Scientist: A tryptophan on one of the target's strands stands out in this site, lying against the third helix of an 80-residue minibinder. The target is General stress protein 26 from Nitrosospira, or possibly one domain of it.

Target: MQIEEQHDAALKKVAEMVGDTKFAMLTIMERDGTLRSRPMSTMQLDADGNLWFFTSQSSLKFVEGQRQWQVNLCYVRTDKQDCLSISGSAQFVHDNEKMKDLWTPEIKSWFPNGLDDPDLTLLKVSIVEAEYWDGPR

Starting binder: SRYLDEDDPQFRAVAADGGLSMFRILDEAMREVAEGVDLAALSQAEQSRLLKRVHREFAERYMAENMGGADASYILPIRS

Here is the predicted structure of the unmutated complex.
């Protein structure tokens, strides 16, 4: 996981939560008019406030006729007793050079055909807003 | 589950890492927020607000059940 430096205090908190959490829960509106949630492995938080994920493009059934979609990501730290909700705009980005840069051996367990898989792509989530819940102290 | 993508390979990894209560509570939050709502009729702004409500409802329930009661602390929204 690659966490680039953040200067915004809110994005510094996002960087902490994301860097400390193995999985996020992504919730989307699907084309059949229902909600769907699935776990996602965060690959990068970049300097521009975008989260990057490997995904199977065919498995994310976003509403058709659009290139960007409203999504939510949830991060939970049970040991720290806190929770982060991220509202963002998602888009697919097929960029072979970035996929090579983000690739790790762990990802092969989820995508066994690797970088040669034509269904493998990147999901970029541009962070719009985040909410943070801190447990009792 | 209608709302969880249980066929996703990462789902089993999260379940094995103690994520079952998280999945149940998130499923409950989605059911409650979606009840009586025509999801296909929502504007993008309404979709964004609905998705925020799902995760707000999830966070409140999860923290109440797992982290010390009904009055779990809440930090102000973080903006990018």
């Amino acid at each position: 996981m690659q966490i680039e430096e953040q200067h915004d205090a809110a994005l510094k908190k996002v960087a902490e939560m994301v860097g400390d959490t193995k999985f996020a829960m992504l919730t989307i509106m699907e084309r059949d008019g229902t909600l769907r949630s699935r776990p996602m492995s965060t690959m990068q938080l970049d300097a521009d406030g975008n989260l990057w994920f490997f995904t199977s493009q065919s498995s994310l059934k976003f509403v058709e006729g659009q290139r960007q979609w409203q999504v939510n990501l949830c991060y939970v730290r049970t040991d720290k007793q806190d929770c982060l909700s991220i509202s963002g705009s998602a888009q697919f980005v097929h960029d072979n050079e970035k996929m090579k840069d983000l690739w790790t051996p762990e990802i092969k367990s989820w995508f066994p055909n690797g970088l040669d898989d034509p269904d493998l792509t990147l999901l970029k989530v541009s962070i719009v807003e985040a909410e943070y819940w801190d447990g009792p102290r | 589950s209608r709302y969880l993508d249980e066929d996703d390979p990462q789902f089993r990894a999260v379940a094995a890492d103690g994520g079952l209560s998280m999945f149940r509570i998130l499923d409950e939050a989605m059911r409650e927020v979606a009840e009586g709502v025509d999801l296909a009729a929502l504007s993008q702004a309404e979709q964004s607000r609905l998705l925020k409500r799902v995760h707000r409802e999830f966070a409140e329930r999860y923290m109440a059940e797992n982290m010390g009661g009904a009055d779990a602390s809440y930090i102000l929204p973080i903006r990018s």

Colleague: The interfaces are computer models, and every effect on binding is predicted from them rather than measured. Each trial is compared with the template, the best design so far.

Scientist: The binder's strand residue Y74 only grazes target E131, Y132 and D134. What does Y74L do?

Colleague: Predicted binding is unchanged, so the template stays. L74 makes a backbone hydrogen bond with target Y132, a kind of contact that needs no particular side chain.

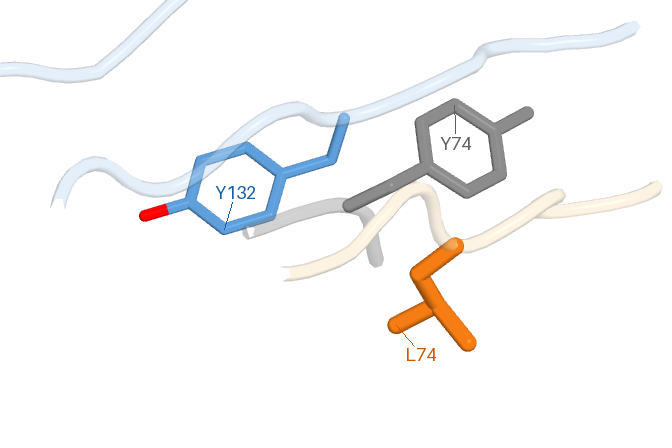
Y74L near target Y132, with the old side chain gray, the new one orange and target residues blue. Throughout, dashed lines are the polar contacts of just the one model drawn; the text counts only contacts that most of the models share.

Scientist: And R79Q, in a binder loop that just brushes target D8?

Colleague: It scores level with the template. Glutamine hardly reaches that aspartate either, suggesting the arginine's charge adds little.

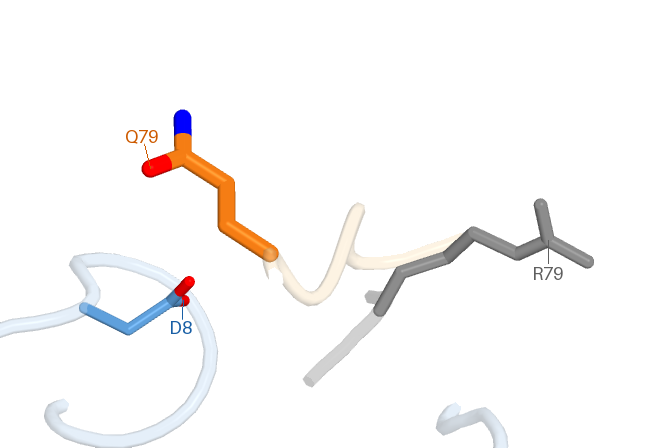
R79Q beside target D8.

Scientist: In helix 3, binder L51 rests on target T27, Q70 and V71. How does L51P fare?

Colleague: Predicted affinity holds steady. Proline keeps target T27 and V71 and adds I28, L35 and N72. It usually strains a helix, which might offset the new packing.

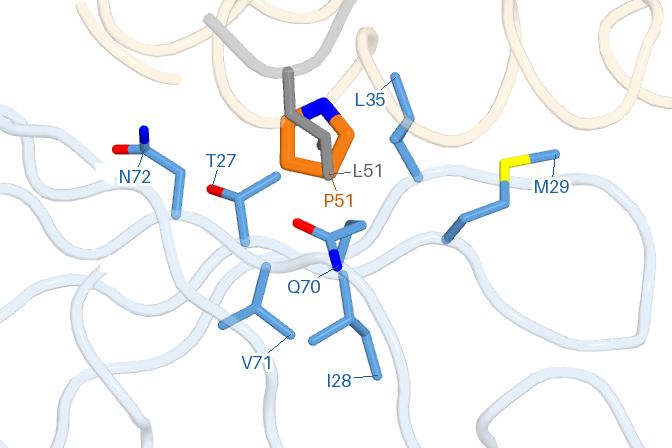
L51P among target T27, I28, M29, L35, Q70, V71 and N72.

Scientist: What about R79A, cutting back the arginine near target D8?

Colleague: Predicted binding stays the same. The alanine's backbone hydrogen-bonds to that aspartate, and the long side chain again seems dispensable.

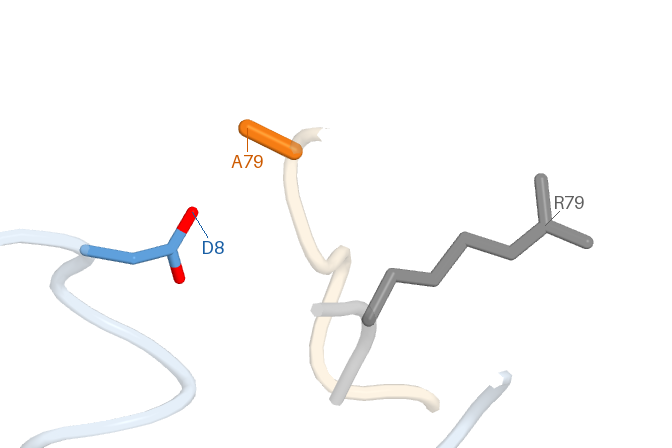
R79A beside target D8.

Scientist: The next trial pairs two loop mutations, R2E and I78R. Binder R2 skims target T34, L35 and R36, while binder I78 skims target A10, L11, E129 and A130.

Colleague: Together they leave predicted affinity where it is, so the starting design remains the template. The backbones of E2 and R78 hydrogen-bond to target R36 and D8, respectively, but the binder's own D8 loses its salt bridge to target R38. These changes may cancel.

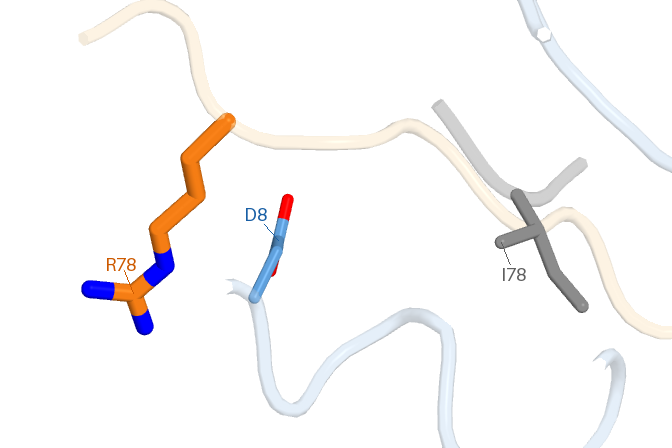
I78R beside target D8.

Scientist: Binder M67, in helix 3, touches target Q81. What comes of M67F?

Colleague: Predicted affinity increases, and this becomes the template. Phenylalanine reaches target T78 and P136 as well as Q81, so its broad ring probably bridges two loops that methionine misses.

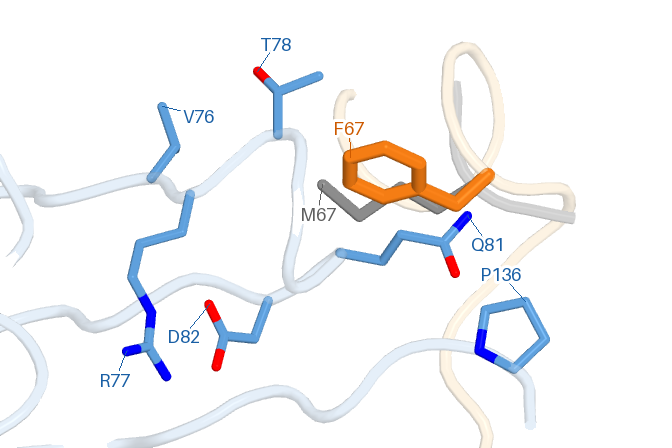
M67F with target V76, R77, T78, Q81, D82 and P136.

Scientist: And L4Y, where the binder's loop lightly touches target R36 and S37?

Colleague: There is no real change in predicted binding. Tyrosine settles against target S37, but binder D5 loses its bonds to target S37 and R38, perhaps an even trade.

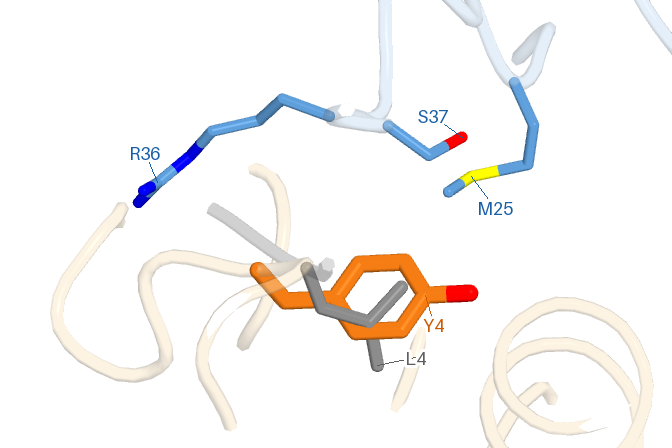
L4Y near target M25, R36 and S37.

Scientist: Binder F67 lies across target T78, Q81 and P136. What if F67Y adds a hydroxyl?

Colleague: It scores alongside the template, which keeps phenylalanine. Tyrosine retains target Q81 and P136, suggesting that the ring is what counts.

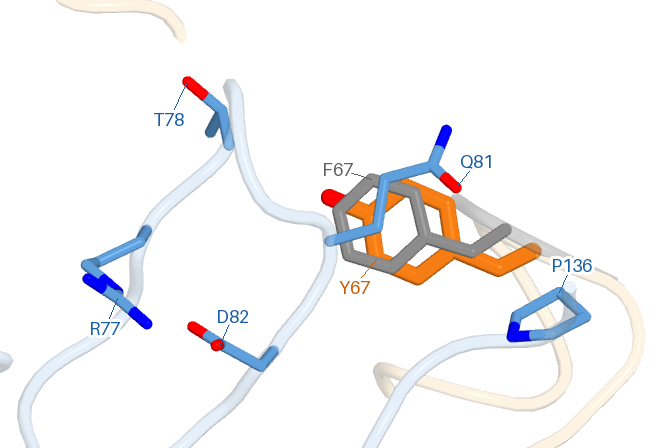
F67Y with target R77, T78, Q81, D82 and P136.

Scientist: In helix 1, binder Q10 contacts target F23, P39, M40 and W110 and hydrogen-bonds to S41. How about Q10V?

Colleague: Predicted affinity is unchanged. Valine keeps only target P39 and W110, and the contacts don't explain why the losses are tolerated.

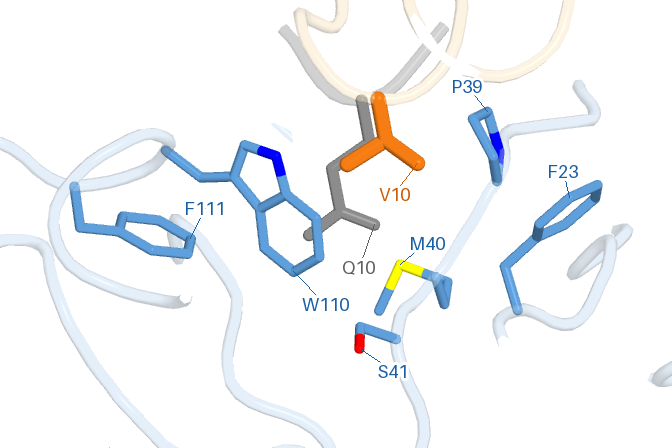
Q10V among target F23, P39, M40, S41, W110 and F111.

Scientist: Next door, binder F11 leans on target P39. What does F11M do?

Colleague: It ties with the template in the predictions. Methionine covers the same proline, so a nonpolar side chain may suffice.

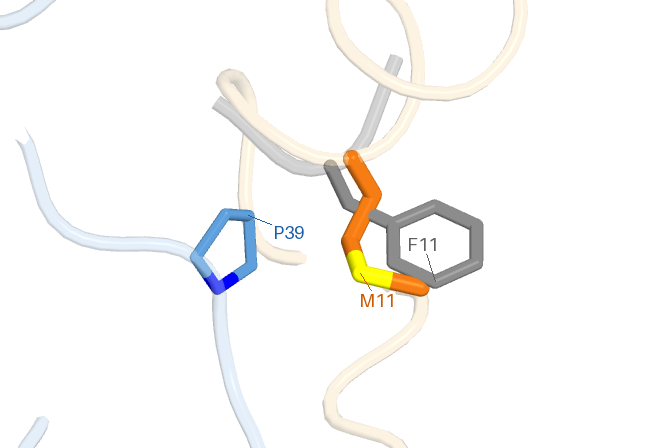
F11M against target P39.

Scientist: And F58V, where helix 3 meets target C74 and V76?

Colleague: Predicted binding is about the same. Valine has no lasting target contact, but binder M22 shifts onto target V76 and may compensate.

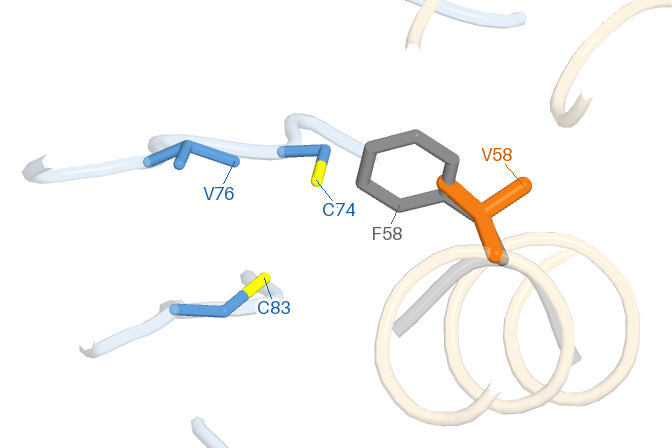
F58V near target C74, V76 and C83.

Scientist: In helix 2, binder L26 sits against target M25 and S37. What happens with L26M?

Colleague: This is expected to be a stronger binder, and the mutation is carried forward. M26 itself touches only target M25, but binder F23, M30 and M63 gain target P39, R36 and C83, respectively, while binder Y3 and Q10 lose some packing. Flexible methionine may let the helices settle differently.

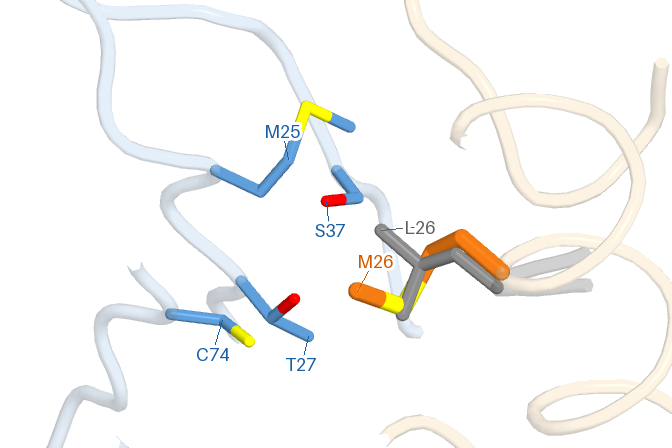
L26M with target M25, T27, S37 and C74.

Scientist: What about D8S with A59V? The binder's loop residue D8 touches target R38, and its A59, in helix 3, touches target C83 and that strand tryptophan, W133.

Colleague: The pair scores above the template and replaces it. Both new residues keep those partners, and binder P9 and Q10 regain packing around target W110, F23 and P39. Valine may fill its space more fully, or serine may relax the loop, but neither can be credited alone.

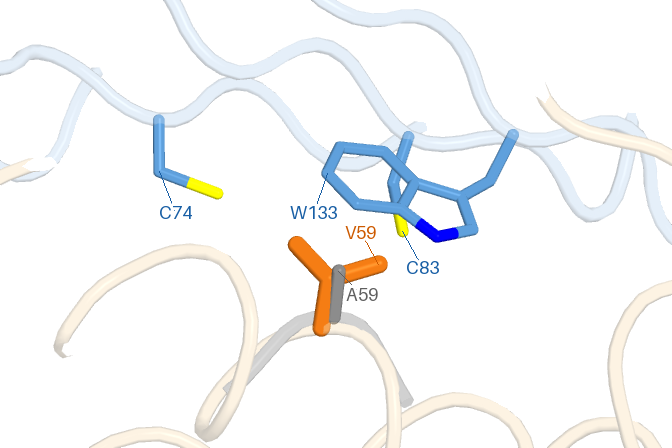
A59V with target C74, C83 and W133.

Scientist: Binder F67 now contacts target T78 and Q81. How does F67W compare?

Colleague: Predicted affinity stays level, so phenylalanine remains. Tryptophan adds target D82, C83 and P136, yet one aromatic ring appears to be enough.

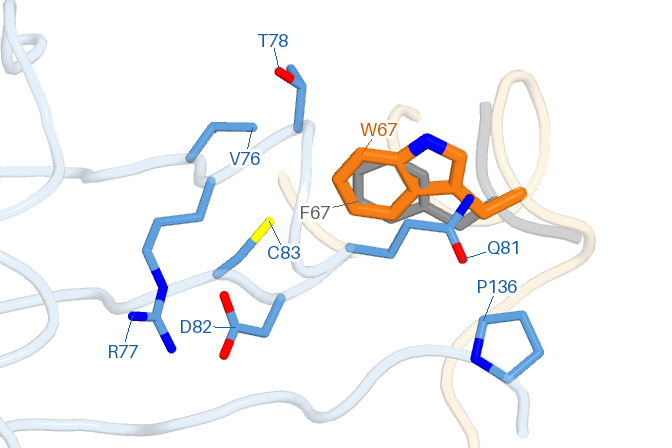
F67W with target V76, R77, T78, Q81, D82, C83 and P136.

Scientist: In this template, the backbone of binder R2 hydrogen-bonds to target R36. What of R2Y?

Colleague: Predicted binding is reduced, and the mutation is dropped. Tyrosine loses that bond and only grazes target T34 and L35. Glutamate makes the bond in the earlier paired trial, so a displaced backbone seems a likelier cause than lost charge.

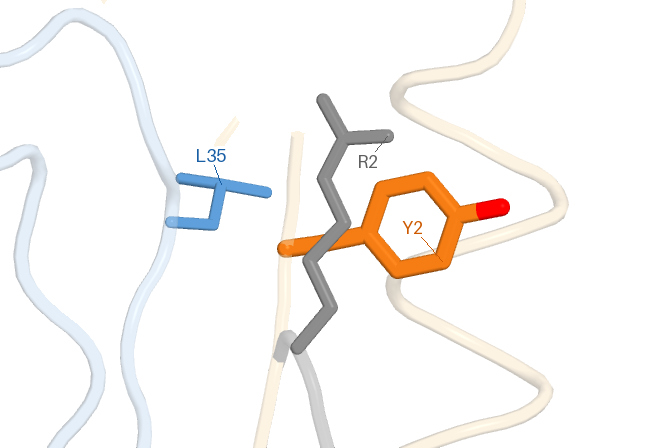
R2Y near target L35.

Scientist: And Q10L, replacing the glutamine that touches target F23, P39 and W110 and bonds to S41?

Colleague: It scores on a par with the template and isn't kept. Leucine lies against target P39, M40, S41 and W110. As with valine, nonpolar packing seems an adequate substitute for the hydrogen bond.

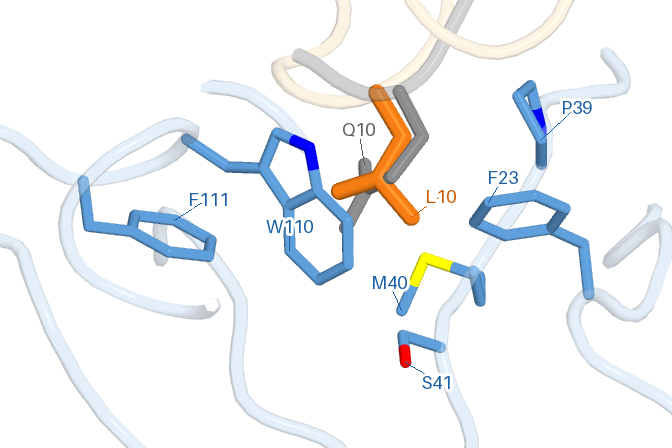
Q10L among target F23, P39, M40, S41, W110 and F111.

Scientist: Binder L4 makes only glancing contact with target M25, R36 and S37. What does L4D do?

Colleague: Predicted affinity decreases, so leucine stays. Aspartate lands near target E30, and binder R2 and Y3 lose their backbone bonds to target R36 and S37. Since tyrosine is tolerated here, repulsion between the negative charges plausibly unseats the loop.

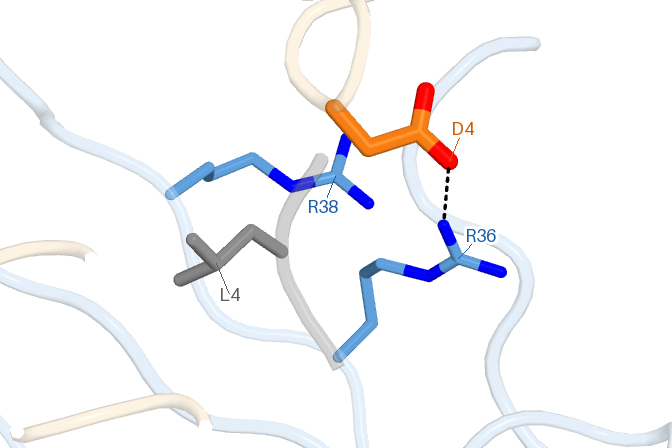
L4D near target R36 and R38.

Scientist: Binder Y3 pairs backbone to backbone with target S37. How does Y3I fare?

Colleague: It is expected to be a weaker binder and is set aside. Isoleucine loses the bond and scarcely reaches target S37. Its branching close to the backbone may shift the loop.

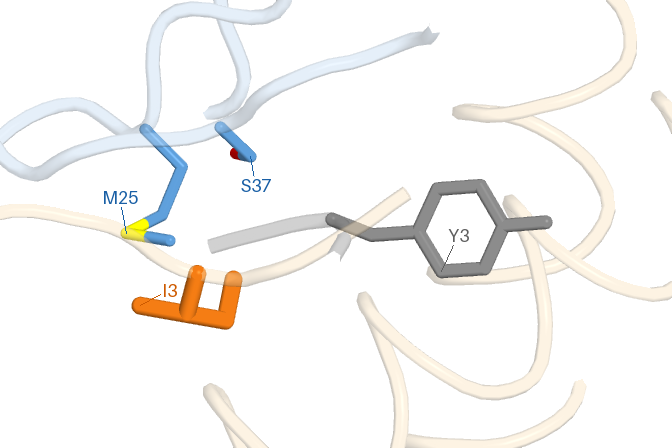
Y3I near target M25 and S37.

Scientist: Which design is best overall?

Colleague: The one carrying D8S, L26M, A59V and M67F, whose predicted binding is greatly improved over the start.

Its sequence: SRYLDEDSPQFRAVAADGGLSMFRIMDEAMREVAEGVDLAALSQAEQSRLLKRVHREFVERYMAENFGGADASYILPIRS

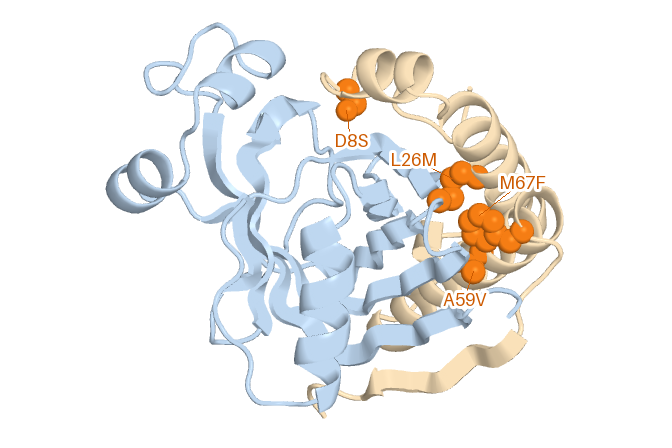
The final complex, with the target pale blue, the binder pale orange and the side chains changed from the start as orange spheres.

Scientist: So what does this target want from a binder?

Colleague: The predictions favor nonpolar side chains across its strands: methionine at binder position 26 against target M25, valine at 59 against target C83 and W133 (seen only together with serine at binder position 8), and an aromatic ring at 67 by target T78 and Q81. Binder positions 10, 11, 51, 58, 74 and 79 tolerate the replacements tried.

The confidently modelled final interface also has polar anchors, untested here: binder H55 hydrogen-bonds to target T27, and binder K52 and R56 form salt bridges with target E129 and E131. Backbone bonds fasten both ends, with binder residues 71 to 79 running along target V128 to D134, and binder R2, Y3 and D5 along target R36 and S37. The predictions favor keeping that first loop seated, which means avoiding tyrosine at binder position 2, isoleucine at 3 and a negative charge at 4.